Mutating a nanobody against an Acinetobacter integrase DNA-binding domain-containing protein

Target sequence: MPKKVISLTDSKIKAFLREIKSSNPNGLDKDIRLSDRDGLNLLIRKNGTVMWRFDYTRPISKKRNTMSIGIYPEISLAKAREYKDQFRALVAQGKDPQQEKLGIEEKERIKQENTFKVVAELYKSKQKLAPAAVAPMF

Starting nanobody sequence: QVQLVESGGGLVRTGGSLRLSCAASGSLPDDNIAKWYRQAPGLQREWIATIFFNGYVNYASSVEGRFTGSRENEETVYLYLNNLEPEDTAVYYCEVFEADTERTYWGQGTQVTVSS

A model of the two together, with the target as the first chain:
């Protein structure tokens, strides 16, 4: 039978990591990529960090891009596939998953900054009601 | 069930080259990890190379730079032997490990003889 695109399993990942560790007792000489499918891959770094990534084509610019998903095994294969499917759905809608993520992070940063500004303005208002509170002096 | 067949051994002069093949006689899953070993007369079996299912290859220091492992497909792997020396004379064995079943397969070996 012709073979399909290779998909990972927990046993494939465990066997790969066990064999790579035993064959490189002094550490790796380069980063190693282990592909699942639809752009999901596991990156094994020289420093021993193992992380999930998603490779895709940006929907507008048509340039290739890679996003981080999270650290293996904290993020399981099943969970990594769920995130990948969510990102693929965004790409199918013409949205860039990385820009969508950065947009969310920017909105949260602005919210945090506005909260800080509100607290600072309240503090300044209390200082204006007290003698000499406007200047660092009384 | 699955049988592995090594081939490509033979007699070669010092400095020569050979290509060893390891082919499965049946269907193998795409998840296999292939290894090459060799055993010279009176010596213990020596690990040579590991060929992973993603194409990554790890080599023993004794052969790094002279030998090259590669995979054509899931059922066929190669070991290119370059700059051969008499101490490379051995029977070369292929081992295949299936990750999902934890089954291991061995070939019967192929003789490599390097004359001075």
């Amino acid at each position: 039978m012709p073979k399909k695109v290779i998909s990972l399993t927990d046993s494939k990942i465990k066997a790969f990591l066990r064999e790579i560790k035993s064959s490189n007792p002094n550490g790796l000489d380069k980063d190693i990529r282990l592909s699942d499918r639809d752009g999901l891959n596991l990156l094994i770094r020289k420093n021993g960090t193992v992380m999930w990534r998603f490779d895709y084509t940006r929907p507008i610019s048509k340039k290739r891009n890679t996003m981080s998903i999270g650290i293996y095994p904290e993020i399981s294969l099943a969970k990594a596939r769920e995130y990948k499917d969510q990102f693929r759905a965004l790409v199918a809608q013409g949205k860039d998953p990385q820009q969508e993520k950065l947009g969310i992070e920017e909105k949260e940063r602005i919210k945090q900054e506005n909260t800080f500004k509100v607290v600072a303005e309240l503090y300044k208002s209390k200082q204006k009601l007290a003698p000499a509170a406007v200047a660092p002096m009384f | 069930q699955v049988q592995l067949v090594e081939s490509g051994g033979g007699l070669v002069r010092t400095g020569g080259s050979l290509r060893l093949s390891c082919a499965a006689s049946g269907s193998l899953p795409d998840d296999n990890i292939a290894k090459w070993y060799r055993q010279a007369p009176g010596l213990q079996r020596e690990w040579i190379a590991t060929i992973f299912f993603n194409g990554y290859v790890n080599y023993a220091s004794s052969v790094e730079g002279r030998f090259t492992g590669s995979r054509e497909n899931e059922e066929t792997v190669y070991l290119y032997l370059n700059n051969l020396e008499p101490e490379d004379t051995a029977v070369y064995y292929c081992e295949v490990f299936e990750a999902d079943t934890e089954r291991t397969y061995w070939g019967q070996g192929t003789q490599v003889t390097v004359s001075s």

The site centres on a target helix bearing Lys12, Ala15, Phe16, Glu19, Ile20 and Ser23, and a strand bearing Ile32, Arg33 and Leu34. The binder's CDR2 loop spans both, while CDR1 and CDR3 meet the helix and the segment before it. Numbering is sequential along each chain, without an antibody scheme.

Every structure and effect described here is computed by a model, not measured. Each step mutates the running best, initially the starting nanobody, and only improvements are carried forward.

Step 1. Is F52Y expected to make the binder stick better to the target?

Prediction: No, binding becomes much worse. Binder Phe52 rests against target Phe16, Glu19 and Ile20, whereas the tyrosine variant cannot be placed reliably. Tyrosine adds only a hydroxyl, which suggests little spare room at the ring's tip.

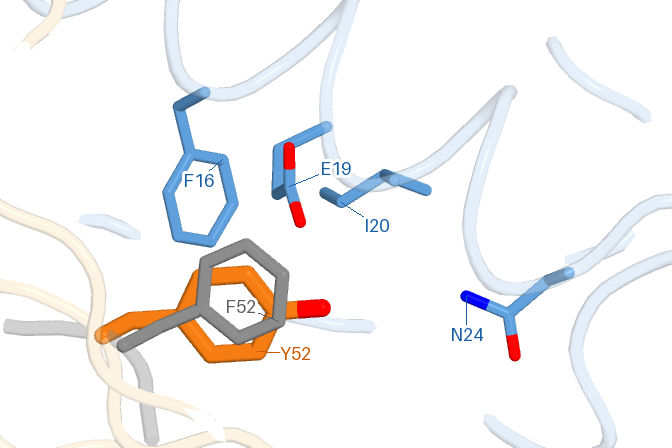
F52Y with target Phe16, Glu19, Ile20 and Asn24; close-ups show the old side chain gray, the new one orange and target residues blue. The close-ups each come from a single predicted structure, whose polar contacts are dashed; the discussion ignores those that don't recur across predictions.

Step 2. What is the predicted outcome of D100E on complex formation?

Prediction: Complex formation is favoured, and D100E joins the running best. Binder Glu100 keeps the hydrogen bond that aspartate makes to target Thr9 and also packs against that residue, plausibly thanks to its extra methylene. Next door, binder Ala99 shifts from target Lys12 to Ser11.

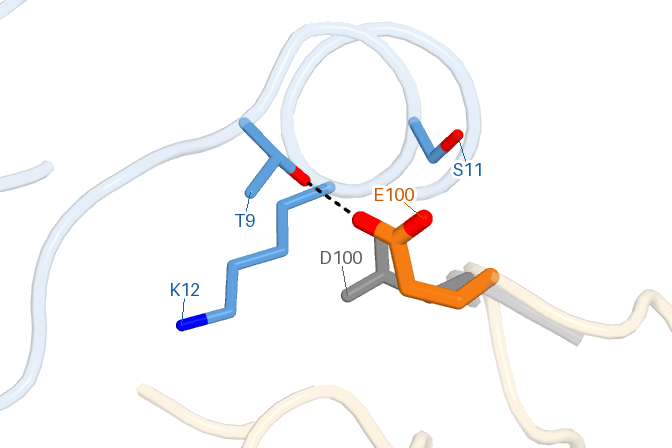
D100E with target Thr9, Ser11 and Lys12.

Step 3. What's the modelled binding verdict on F52N?

Prediction: Indifferent, with no real change, so Phe52 stays. Asparagine keeps the contact with target Phe16 but gives up Glu19 and Ile20. Binder Asn54 loses its contacts, while binder Tyr56 gains one with target Phe16 and may compensate. An aromatic ring at 52 appears dispensable.

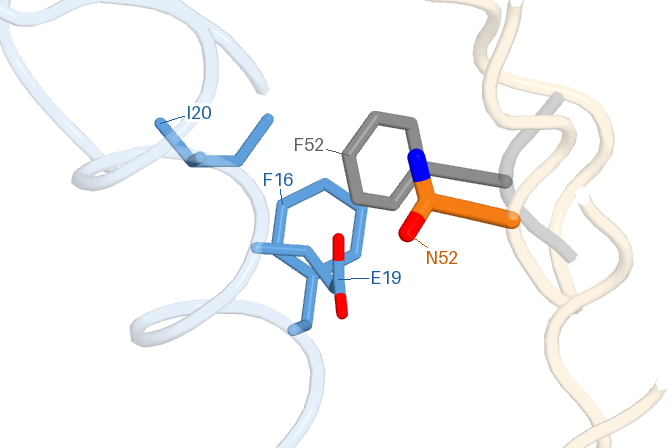
F52N with target Phe16, Glu19 and Ile20.

Step 4. How does F53D affect predicted affinity?

Prediction: Affinity falls sharply. Binder Phe53 lies against target Lys12, Phe16 and Leu34, and with aspartate no dependable complex emerges. A short, charged side chain is probably a poor match for this largely hydrophobic patch.

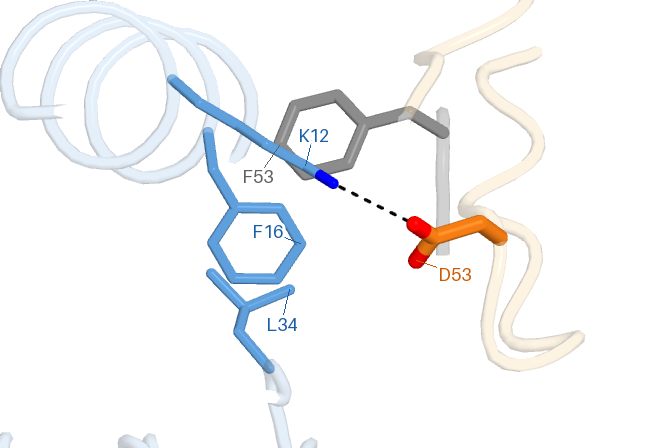
F53D with target Lys12, Phe16 and Leu34.

Step 5. Does Y56N help the binder stick in the model?

Prediction: No, binding stays roughly where it was, and Tyr56 remains. The binder's tyrosine covers target Ile20, Lys30 and Ile32, whereas asparagine only grazes the two isoleucines. Binder Asn54 also loses its hydrogen bond to the target Arg33 backbone. These contacts seem to contribute little.

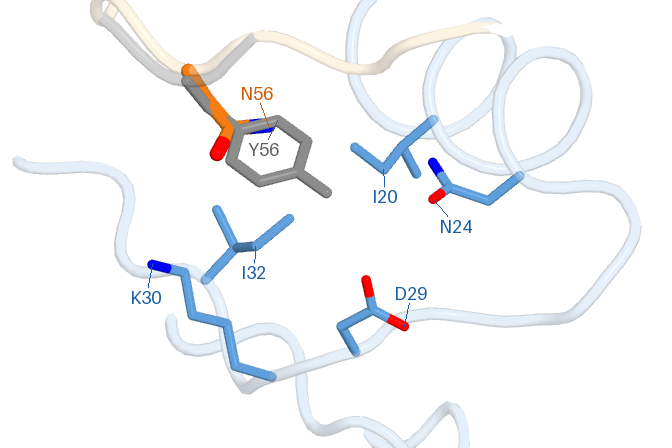
Y56N with target Ile20, Asn24, Asp29, Lys30 and Ile32.

Step 6. What are I33V and F52Y together predicted to do to complex formation?

Prediction: It is strongly disfavoured. Binder Ile33 ordinarily touches target Ala15 and Glu19, on the same helix as Phe52's partners, but this variant's placement is uncertain. F52Y is damaging alone, so the valine cannot be judged.

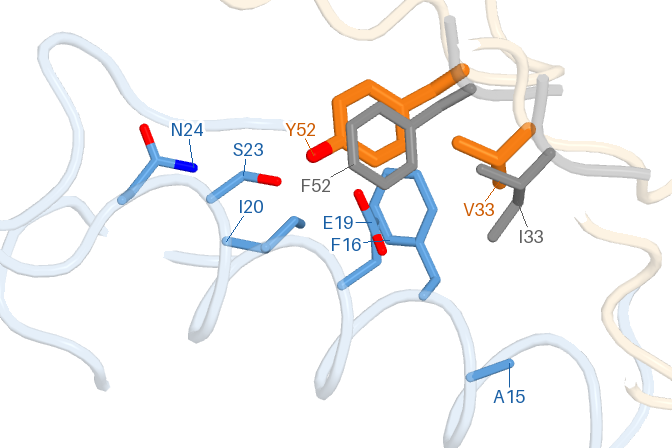
I33V and F52Y with target Ala15, Phe16, Glu19 and Ile20.

Step 7. What's the computed verdict on I33P with F52R?

Prediction: Unfavourable, with much weaker binding. Both original residues lean on the target helix, and the variant finds no convincing fit. Proline may distort CDR1 and arginine may be too large at 52, but their effects cannot be separated.

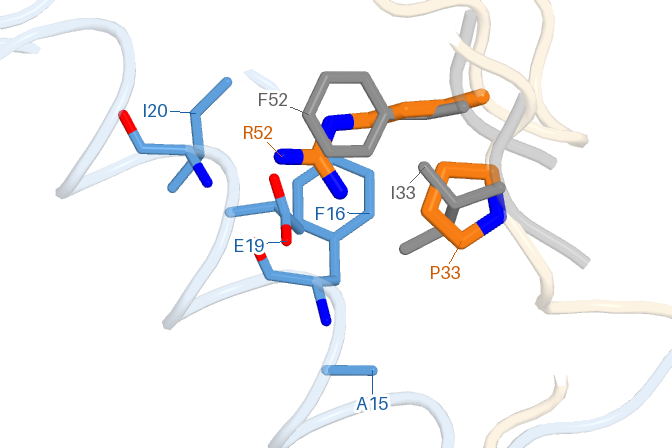
I33P and F52R laid onto the earlier design's pose, with target Ala15, Phe16, Glu19 and Ile20.

Step 8. What effect does A99L have on modelled affinity?

Prediction: Affinity decreases greatly. Binder Ala99 touches target Ser11, while leucine reaches Ala15. Binder Ile33 loses target Ala15, and binder Phe53 trades target Lys12 for Ile6. The larger side chain seems to crowd its neighbours off the helix.

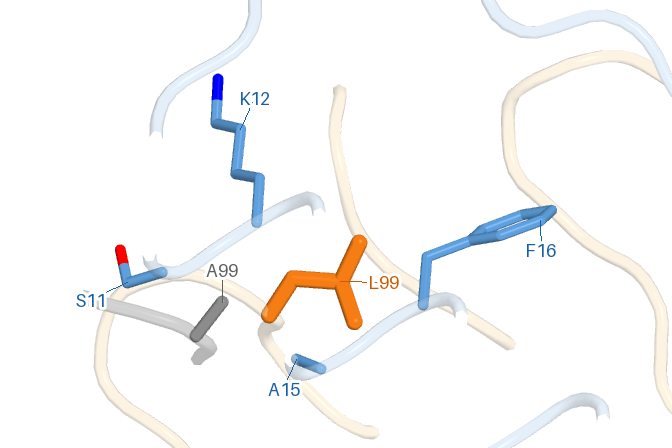
A99L with target Ser11, Lys12, Ala15 and Phe16.

Step 9. Would you expect I33R to make the binder stick better?

Prediction: No, it makes binding far worse. The binder's new arginine forms a salt bridge with target Glu19, replacing isoleucine's packing against Ala15 and Glu19. Binder Lys35 already pairs with that glutamate, so a second positive charge may not repay the lost nonpolar contact.

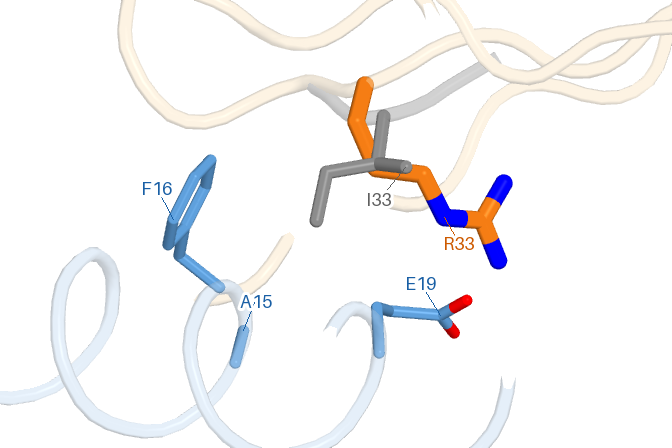
I33R with target Ala15, Phe16 and Glu19.

Step 10. How is complex formation predicted to respond to F53P?

Prediction: It is heavily disfavoured. The ring that meets target Lys12, Phe16 and Leu34 is gone, and the binder has no reliable position. Proline probably cannot cover that patch and may also bend CDR2.

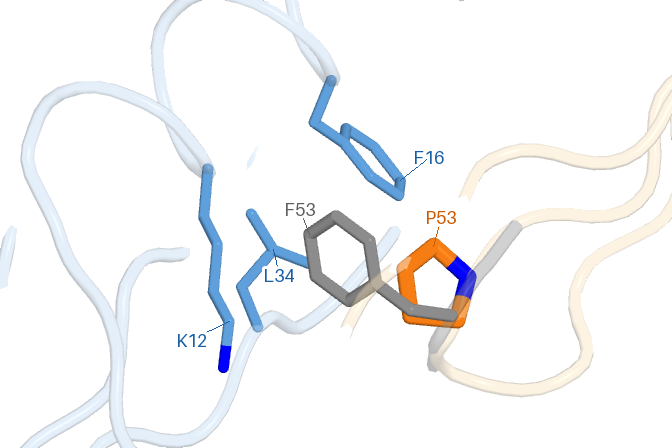
F53P laid onto the earlier design's pose, with target Lys12, Phe16 and Leu34.

Step 11. What's the predicted binding verdict on K35R with F52Y?

Prediction: Unfavourable, with far weaker binding. Binder Lys35 forms a salt bridge with target Glu19, but the variant's structure is too uncertain to show whether arginine does too. F52Y could explain the whole loss.

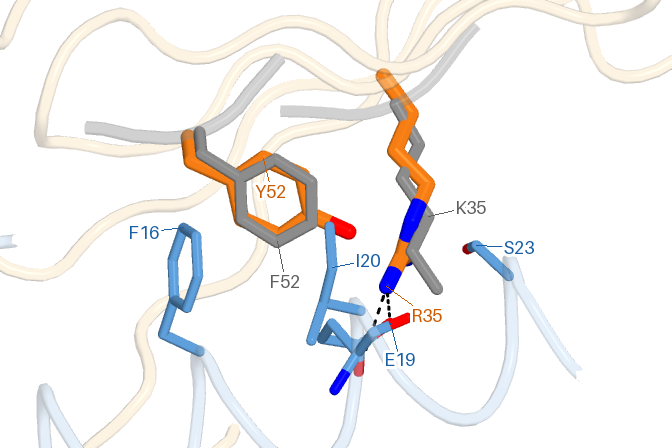
K35R and F52Y with target Phe16, Glu19, Ile20 and Ser23.

Step 12. How do F53W and N58E together affect computed affinity?

Prediction: Affinity increases greatly, and both mutations enter the running best. Binder Trp53 keeps target Lys12 and Phe16 but exchanges Leu34 for Ile6. Where binder Asn58 hydrogen-bonds to the target Ser23 backbone, Glu58 lies along Ile20 and Ser23 and hydrogen-bonds to Asn24. Binder Asn54 loses its packing and hydrogen bond. This step alone cannot divide the credit.

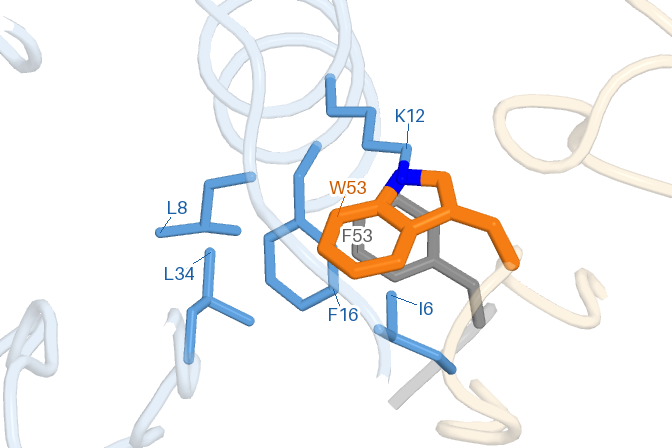
F53W with target Ile6, Leu8, Lys12, Phe16 and Leu34.

Step 13. Is W53F predicted to make the binder stick better?

Prediction: Yes, it improves binding, and Phe53 returns to the running best. The ring leaves target Ile6 and regains Leu34, apparently a better fit. The design now differs from that of step 2 only by N58E, which therefore accounts for the gain in step 12. Glutamate's longer reach may be what allows both packing and hydrogen bonding at the helix end.

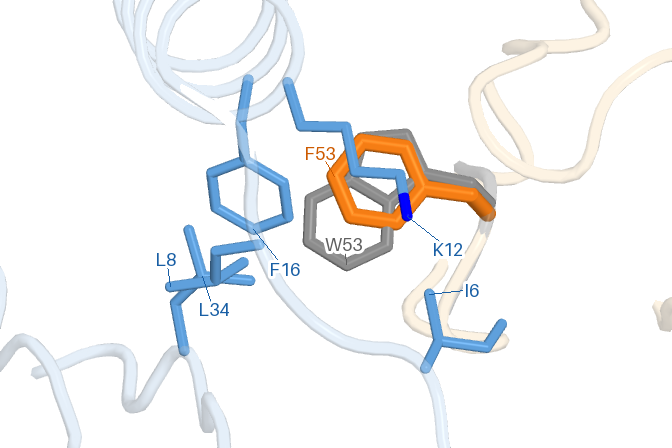
W53F with target Ile6, Leu8, Lys12, Phe16 and Leu34.

Step 14. What outcome do you predict for complex formation with T50L and F53Q?

Prediction: It is strongly disfavoured. Beforehand, binder Thr50 brushes target Ser23 and binder Phe53 occupies its hydrophobic patch. The variant docks differently, with Leu50 against target Glu106 and Lys107, and Gln53 against target Gln99. Losing the ring is a plausible cause, though T50L may contribute.

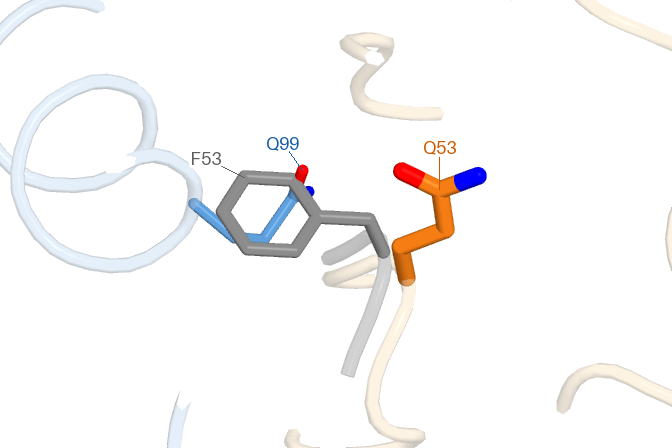
F53Q with target Gln99, the old binder laid onto the new pose.

Step 15. What's the modelled verdict on N54R?

Prediction: Unfavourable, with much weaker binding. Binder Asn54 now only skims target Ile6, Phe16, Arg33 and Leu34, yet arginine leaves no trustworthy complex. Such light contacts do not explain the loss; bulk or altered loop shape might.

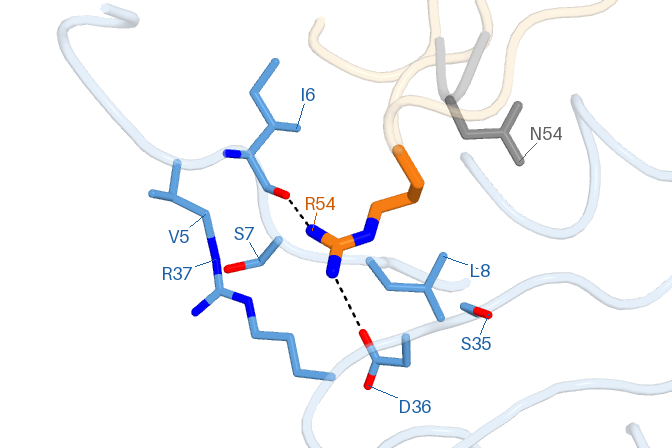
N54R with target Val5 to Leu8 and Ser35 to Arg37.

Step 16. What do F52Y and F53G together do to predicted affinity?

Prediction: Affinity drops steeply. The binder's two phenylalanines share target Phe16, and without them the model cannot settle on an arrangement. F52Y is harmful alone, so glycine's share is unknown, although it removes the side chain that reaches target Leu34.

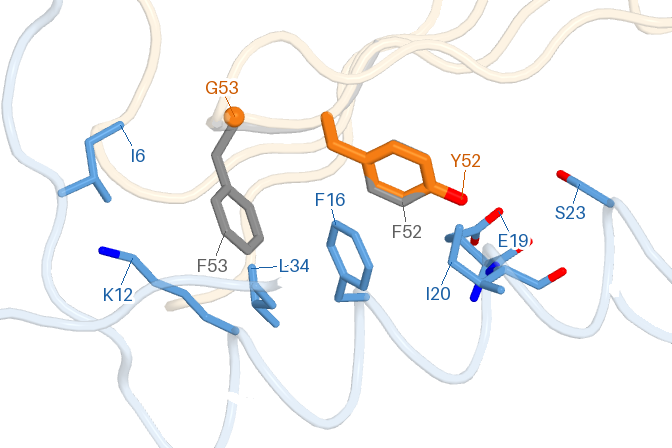
F52Y and F53G laid onto the earlier design's pose, with target Lys12, Phe16, Glu19, Ile20 and Leu34.

Step 17. Does N54V make the modelled binder stick better?

Prediction: No, binding is far worse. Valine turns asparagine's glancing contact with target Leu34 into packing, but binder Phe53 loses that leucine. Binder Trp47 and Tyr56 also lose target Ser23 and Lys30, respectively. Taken with N54R, this suggests that asparagine supports the loop's shape, as it often does in turns.

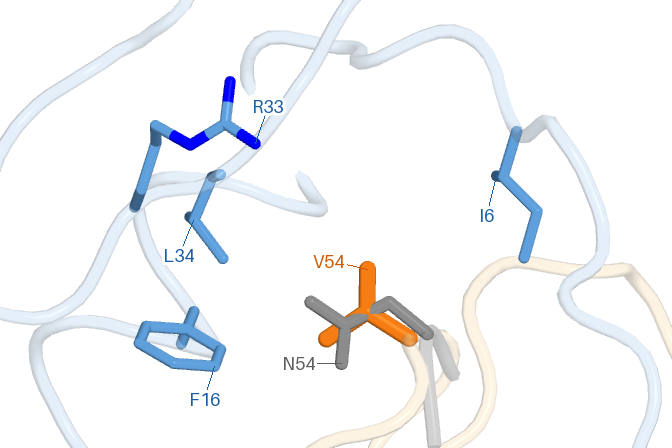
N54V with target Ile6, Phe16, Arg33 and Leu34.

Step 18. What is A99T expected to do to complex formation?

Prediction: It is strongly disfavoured. Threonine contacts target Lys12 and Ala15 in place of alanine's Ser11. Binder Asn54 recovers its early contacts, but binder Glu58 loses its packing against target Ile20 and Ser23, and binder Trp47 also leaves Ser23. As with leucine, extra bulk here seems to disturb contacts elsewhere.

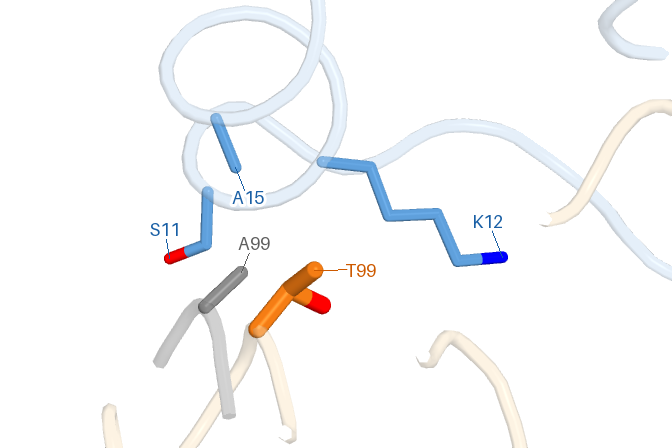
A99T with target Ser11, Lys12 and Ala15.

The best design overall comes from step 13 and carries N58E and D100E. It has a confidently modelled interface and is predicted to bind far better than the starting nanobody.

Final sequence: QVQLVESGGGLVRTGGSLRLSCAASGSLPDDNIAKWYRQAPGLQREWIATIFFNGYVEYASSVEGRFTGSRENEETVYLYLNNLEPEDTAVYYCEVFEAETERTYWGQGTQVTVSS

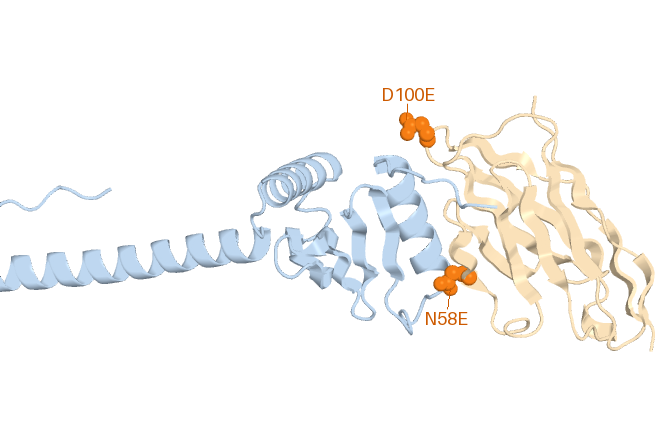
The whole final complex, with the target pale blue, the binder pale orange and the side chains that differ from the start as orange spheres.

The predictions favour a binder that covers the target's hydrophobic patch with Phe53, against Lys12, Phe16 and Leu34, and holds each end of the helix with a glutamate. Binder Glu58 meets target Ile20, Ser23 and Asn24, while binder Glu100 hydrogen-bonds to target Ser11 in the final model. They also favour keeping the binder's nonpolar Ile33 against target Ala15, a small alanine at 99 and asparagine at 54. Binder Asp30, Lys35 and Glu74 form salt bridges with target Lys12, Glu19 and Lys4, respectively, though no step isolates their value.

Binder positions 52 and 56 each accept asparagine with little predicted change. The changes the predictions argue against are tyrosine at 52, aspartate or proline at 53 (and, less severely, tryptophan), arginine at 33, arginine or valine at 54, and added bulk at 99.